Self-Test: Reading an Antibody Interface on a DUF2218 Domain

The surface covered here is a mixed patch of the target: a helix end and the loop after it, a neighboring strand and loop, and one face of a second helix. It offers histidines, a lysine and acidic residues beside greasy and aromatic ones. The target is a DUF2218 domain-containing protein from Bacteria, and the binder is an antibody Fv with a heavy and a light chain. Every structure and outcome below is computed by a model that predicts structures; none has been measured in the lab.

Target sequence: MTLLAAHARVATPTPERYVTRLCKHFAHKVEVERDEGHGRIAFPFGTCTLDAEPDTLVMRVEGDDAEAVSRLEDVVTRHLHGFVPAGESLAVTWTAA

Starting design: VH: QVQLQQSGAELVRPGTSVKVSCKASGYDFTDHAIEWIKQRPGQGLEWIGVIYPYFDYANYNEKFRVKATLTADKSSSTAYMQLSSLTSDDSAVYFCARARFRYWGQGTLVTVSA VL: DIVMTQAAPSVPVTPGESVSISCRSSKSVRDSRGHHSLFWFLQRPGQSPQVLIYRTSNRYSGVPDRFSGSGSGTAFTLRISRVEAEDVGVYYCMQSAQPPLTFGSGTRLEIK

Residues are numbered sequentially along each chain. In the starting model, heavy D31 forms a salt bridge with target K29, and light R33 forms one with target E31. Heavy Y52, Y54, F55 and Y57, all in CDR-H2, supply most of the packing, largely around target P44, F45, K29 and H79. The starting design is the first incumbent. Each mutant carries one edit to the incumbent and replaces it only if it is predicted to be better.

Heavy Y52 lies in CDR-H2. How does a mutant with the edit Y52->L compare with the incumbent?

Prediction: The edit is computed to be strongly unfavorable, and the incumbent stays. Y52 packs against target P44. With L52 the model cannot place the interface with confidence, so no new contacts can be read. Perhaps leucine, lacking an aromatic ring, is a poor partner for the proline.

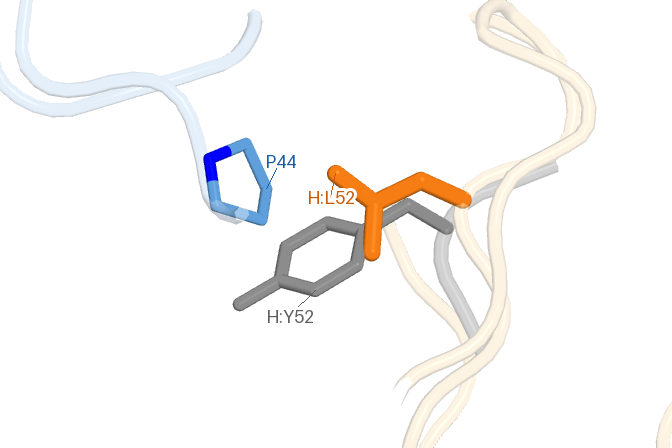
Close-up of heavy Y52->L, with the old side chain in gray, the new one in orange and target P44 in blue. Throughout, dashed lines are the polar contacts of just the one model drawn; the description keeps to bonds found in a majority of the models.

The same heavy position can take a longer, more flexible side chain. What does Y52->M do?

Prediction: This edit, too, is computed to be strongly unfavorable, and the incumbent stays. Again Y52's packing on target P44 gives way to a model without a trustworthy placement. Methionine is greasy but not aromatic, so greasiness alone is probably not enough here.

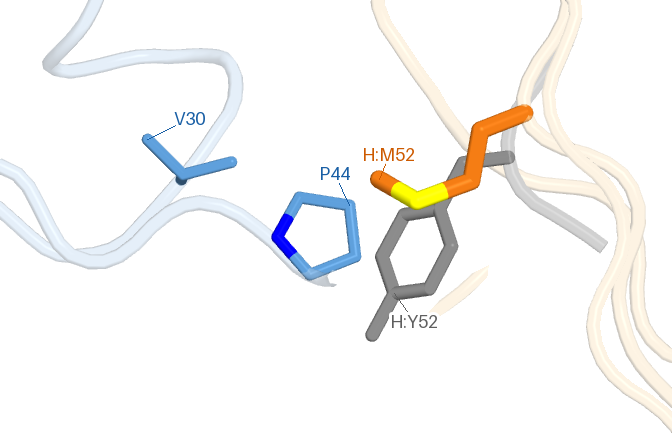
Close-up of heavy Y52->M, with target V30 and P44 drawn.

Heavy H32 sits in CDR-H1. What does the edit H32->Y do to the incumbent?

Prediction: It is computed to be favorable, and this mutant becomes the incumbent. H32 has no lasting contact with the target, whereas Y32 packs against target H28. Heavy Y52 also gains packing on target V30. A likely reason is that tyrosine's larger aromatic side chain offers more surface to the histidine.

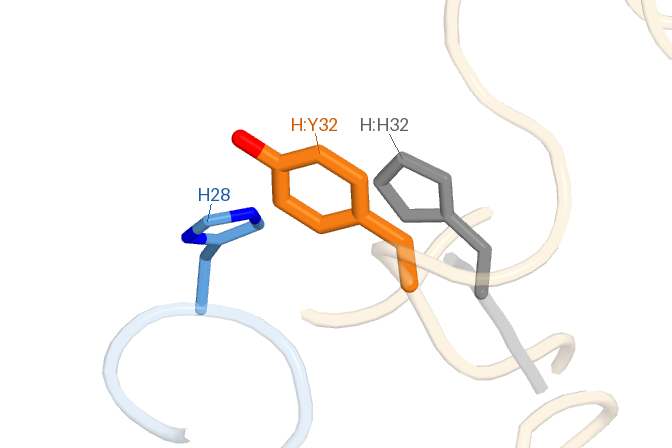
Close-up of heavy H32->Y, with target H28 drawn.

Back in CDR-H2, heavy Y52 can be cut down to a small polar residue. How does Y52->S fare?

Prediction: The mutant is computed to be strongly unfavorable, so the incumbent is unchanged. Y52 now packs on both target V30 and P44, and with S52 the model again offers no dependable placement. Serine is probably too small to replace the tyrosine's contact surface.

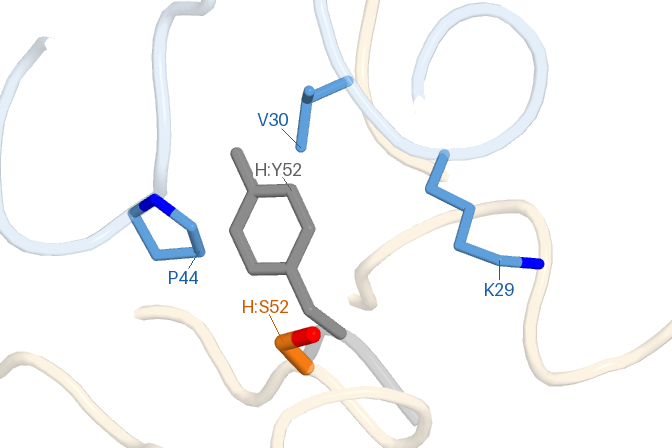
Close-up of heavy Y52->S, with target K29, V30 and P44 drawn.

Heavy Y54 is another CDR-H2 tyrosine. What follows from Y54->N?

Prediction: The edit is computed to be strongly unfavorable and is not kept. Y54 hydrogen-bonds to target H25 and H79 and packs on target K29 and H79. The N54 model is too uncertain to show what replaces these contacts. Asparagine is polar but much smaller, which may leave too little to pack.

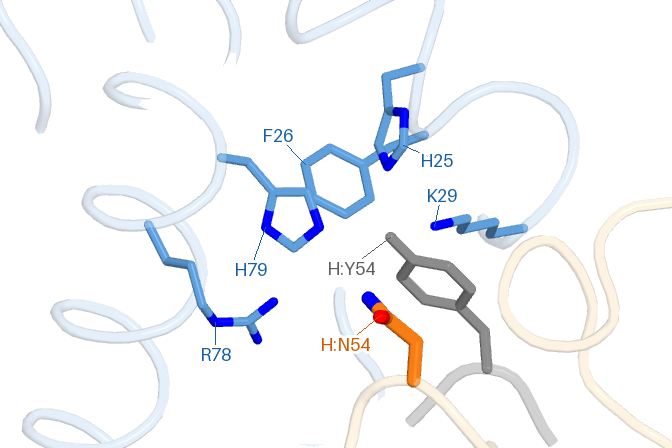
Close-up of heavy Y54->N, with target H25, F26, K29, R78 and H79 drawn.

The incumbent has Y32 in heavy CDR-H1. What if the edit is Y32->N?

Prediction: It is computed to be unfavorable, and Y32 remains. The packing on target H28 disappears, and N32 finds no lasting contact of its own. Heavy Y52 also loses its packing on target V30, and heavy N59 its hydrogen bond to the backbone of target P44. Asparagine's small, non-aromatic side chain is a plausible cause.

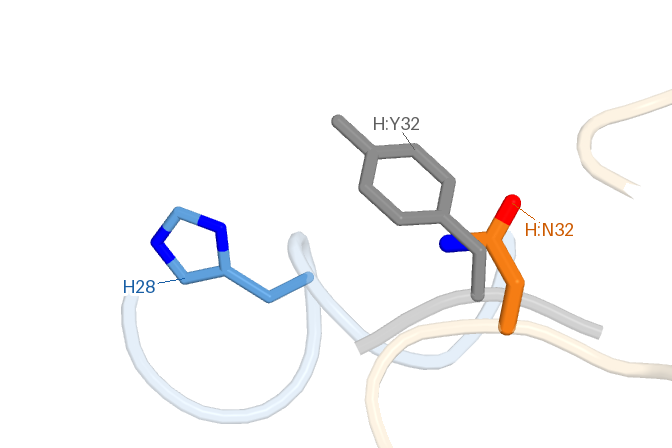
Close-up of heavy Y32->N, with target H28 drawn.

Next to it in CDR-H1 is heavy D31. Can a neutral side chain serve, as in D31->Q?

Prediction: The mutant is computed to be strongly unfavorable, and D31 stays in the incumbent. D31 forms a salt bridge with target K29, shares a backbone-to-backbone hydrogen bond with it and packs on target H28. Q31 keeps only faint contact with those two residues. The loss of negative charge opposite a lysine is the likeliest reason.

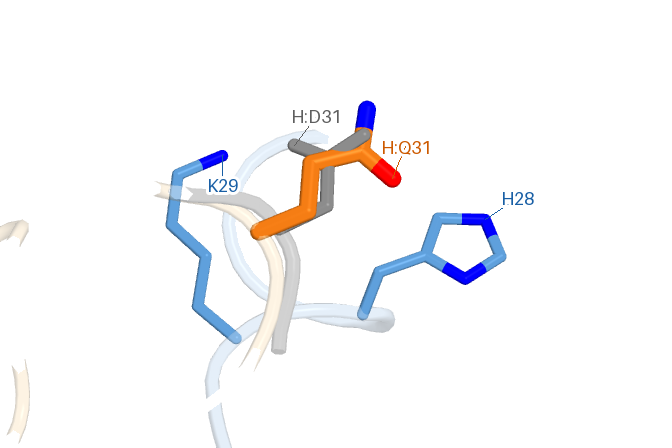
Close-up of heavy D31->Q, with target H28 and K29 drawn.

Heavy N59 sits toward the end of CDR-H2. How does the incumbent respond to N59->E?

Prediction: The edit is computed to be strongly unfavorable, so N59 is retained. The N59 side chain hydrogen-bonds to the backbone of target P44; E59 makes no lasting contact. Heavy Y32 also loses its packing on target H28, and heavy Y52 its packing on V30. Glutamate's greater size and negative charge may suit this spot poorly.

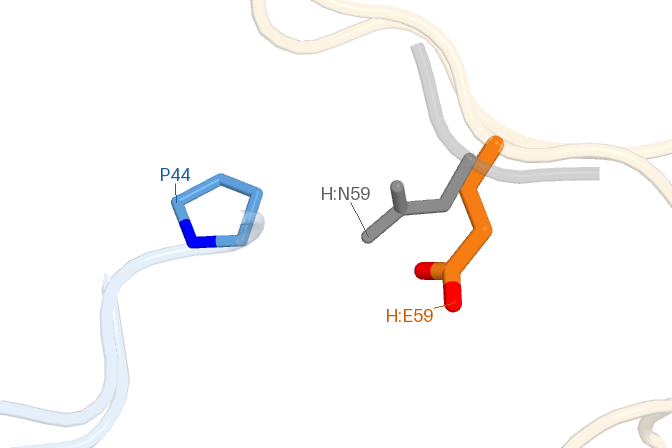
Close-up of heavy N59->E, with target P44 drawn.

Heavy Y54 lies near target K29, so an acid might seem attractive. What does Y54->E do?

Prediction: It is computed to be strongly unfavorable, and the incumbent holds. E54 keeps the hydrogen bonds to target H25 and H79 and the packing on K29, and adds a salt bridge with K29, but it no longer packs on H79. Other changes are mixed. Heavy T30, heavy F55 and light R33 gain contacts with target K29, V75 and E31, while heavy Y32, Y52 and N59 lose theirs with H28, V30 and the P44 backbone. The missing aromatic ring may matter more than the added charge pair.

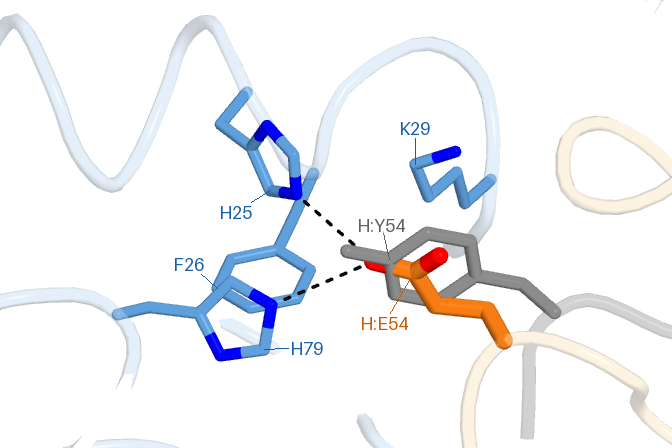
Close-up of heavy Y54->E, with target H25, F26, K29 and H79 drawn.

On the light chain, R33 sits in CDR-L1, near acidic target residues. What happens with R33->F?

Prediction: The mutant is computed to be favorable and becomes the incumbent. R33 packs on target E33, and its backbone hydrogen-bonds to that residue. F33 gives up the backbone bond but packs across target E31, V32, E33, R40 and A42. Heavy R100 gains a hydrogen bond to the backbone of target V30, and light H35 now hydrogen-bonds to and packs on E33. A large aromatic side chain probably covers this mixed surface more fully.

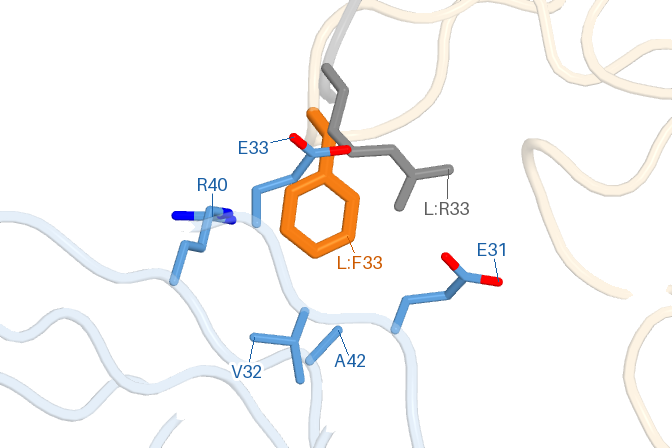
Close-up of light R33->F, with target E31, V32, E33, R40 and A42 drawn.

Its neighbor, light S32, is also in CDR-L1. What does S32->F do to the incumbent?

Prediction: This edit is computed to be favorable, and the mutant is the new incumbent. S32 has only slight contact with target R40. F32 packs on target R40 and T47, and its backbone hydrogen-bonds to R40. The gain plausibly comes from the far larger side chain.

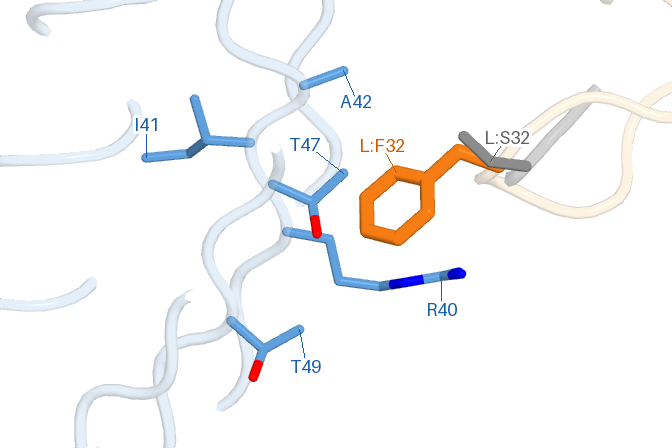
Close-up of light S32->F, with target R40, I41, A42, T47 and T49 drawn.

Heavy Y54 can also be exchanged for a greasy, flexible residue. How does Y54->M compare?

Prediction: It is computed to be strongly unfavorable, and Y54 stays. M54 packs on target H25, F26 and K29, but the hydrogen bonds to H25 and H79 are gone, as is the packing on H79. Methionine has neither tyrosine's hydroxyl nor its ring, a likely reason for the poor result.

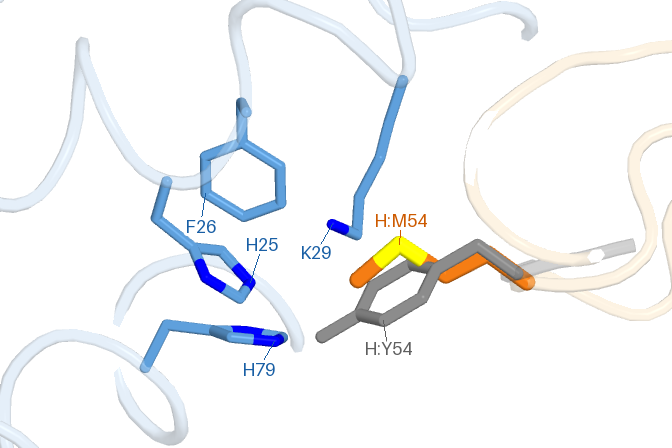
Close-up of heavy Y54->M, with target H25, F26, K29 and H79 drawn.

Heavy R100 is in CDR-H3. Does swapping one positive charge for another, R100->K, change the outcome?

Prediction: The edit is computed to be neutral, and the incumbent is kept. R100 forms a salt bridge with target E31 and a hydrogen bond to the backbone of target V30, while K100 only grazes E31. The contacts alone would suggest a loss, so they do not explain this result.

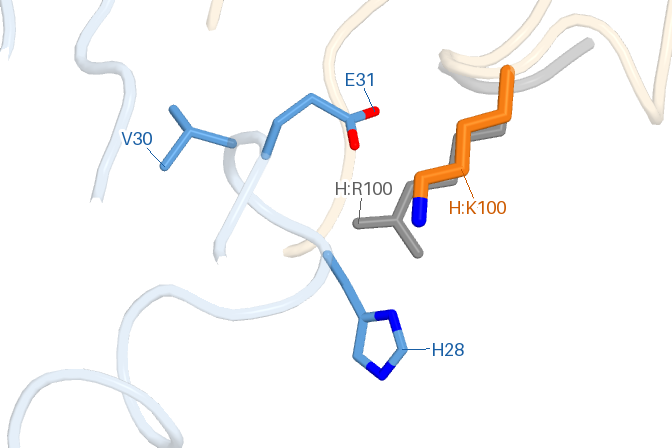
Close-up of heavy R100->K, with target H28, V30 and E31 drawn.

The incumbent has F32 in light CDR-L1. Would a flexible greasy residue do as well, as in F32->M?

Prediction: The mutant is computed to be unfavorable, so F32 stays. M32 keeps the backbone hydrogen bond to target R40 and the packing on T47, but packs on A42 instead of on R40. An aromatic ring may simply be the better partner for the arginine.

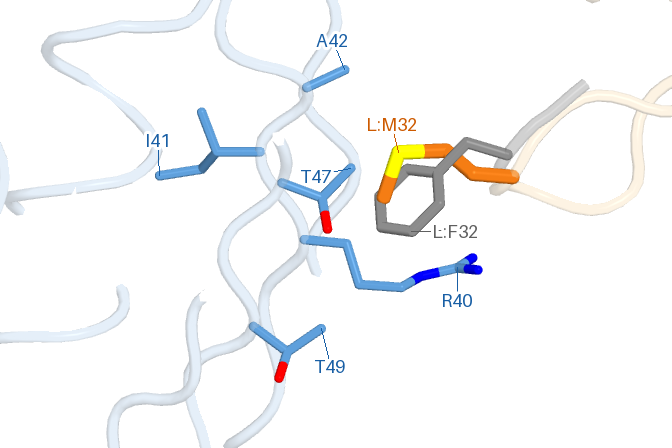
Close-up of light F32->M, with target R40, I41, A42, T47 and T49 drawn.

Light F33 can be made smaller while staying greasy. What does F33->I do?

Prediction: It is computed to be strongly unfavorable, and the incumbent remains. F33's packing on target E31, V32, E33, R40 and A42 shrinks to E33 alone. Light F32 stops packing on target T47, and light H35 loses both its hydrogen bond to E33 and its packing there. Isoleucine is likely too small to span the same surface.

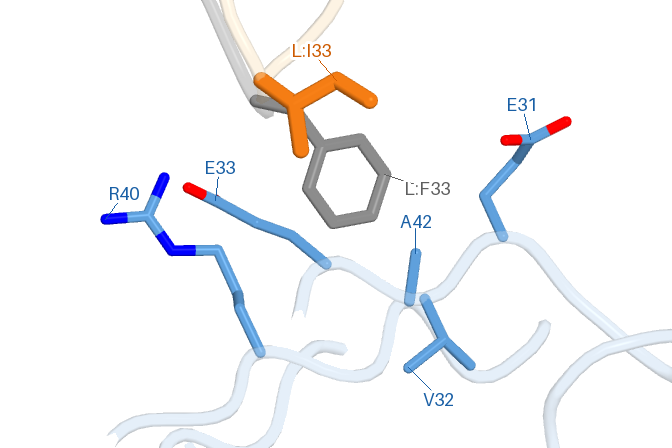
Close-up of light F33->I, with target E31, V32, E33, R40 and A42 drawn.

Methionine is longer than isoleucine. Does F33->M hold the light-chain contacts of the incumbent?

Prediction: No; the edit is computed to be strongly unfavorable, and F33 is retained. M33 also packs only on target E33. Light H35 loses its contacts with E33, and light R55, in CDR-L2, loses its salt bridge with the same residue. The lack of an aromatic ring is a reasonable explanation.

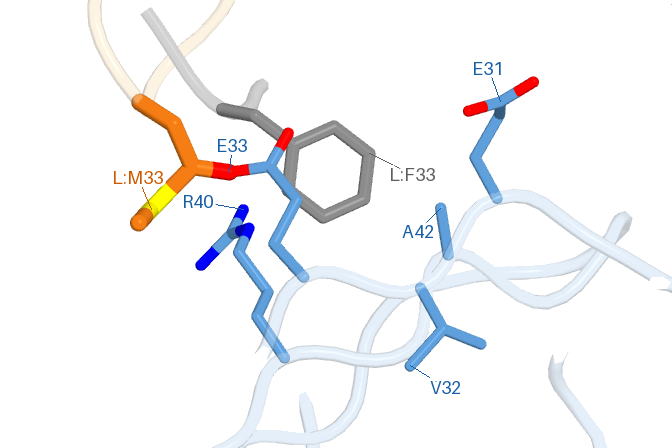
Close-up of light F33->M, with target E31, V32, E33, R40 and A42 drawn.

The last incumbent is the overall best. It carries heavy H32->Y, light R33->F and light S32->F, and is computed to be strongly favorable relative to the starting design.

Final design: VH: QVQLQQSGAELVRPGTSVKVSCKASGYDFTDYAIEWIKQRPGQGLEWIGVIYPYFDYANYNEKFRVKATLTADKSSSTAYMQLSSLTSDDSAVYFCARARFRYWGQGTLVTVSA VL: DIVMTQAAPSVPVTPGESVSISCRSSKSVRDFFGHHSLFWFLQRPGQSPQVLIYRTSNRYSGVPDRFSGSGSGTAFTLRISRVEAEDVGVYYCMQSAQPPLTFGSGTRLEIK

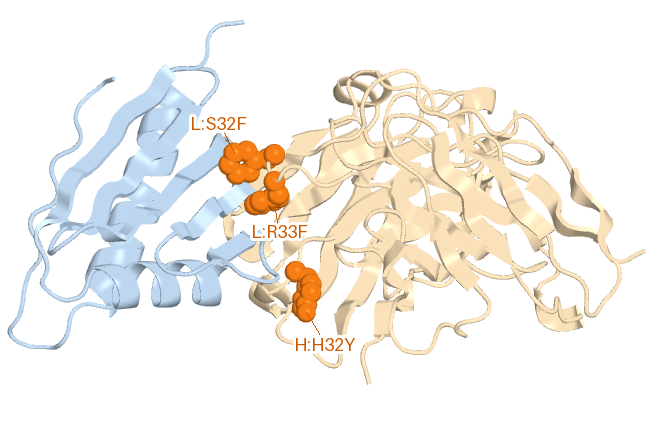
The whole final complex, with the target in pale blue, the binder in pale orange and the side chains that differ from the start as orange spheres.

What does this target want from a binder? The predictions favor aromatic side chains at several positions. Heavy 52 and 54 should stay tyrosine: leucine, methionine and serine all fail at 52, and asparagine, glutamate and methionine at 54. At 54, neither hydrogen bonds with a salt bridge nor greasy packing is enough alone. Heavy 32 favors tyrosine over histidine or asparagine, beside target H28. Light 33 favors phenylalanine over arginine, isoleucine or methionine, and light 32 favors it over serine or methionine, next to target R40.

Polar needs are more local. Heavy 31 favors aspartate facing target K29, with neutral glutamine the only alternative tried. Heavy 59 favors asparagine at the P44 backbone, and glutamate is best avoided. Heavy 100 tolerates arginine or lysine. Heavy F55 and Y57 and light H35 and R55 also make modelled contacts, but no edit tests them, so keeping them is a cautious choice rather than a lesson.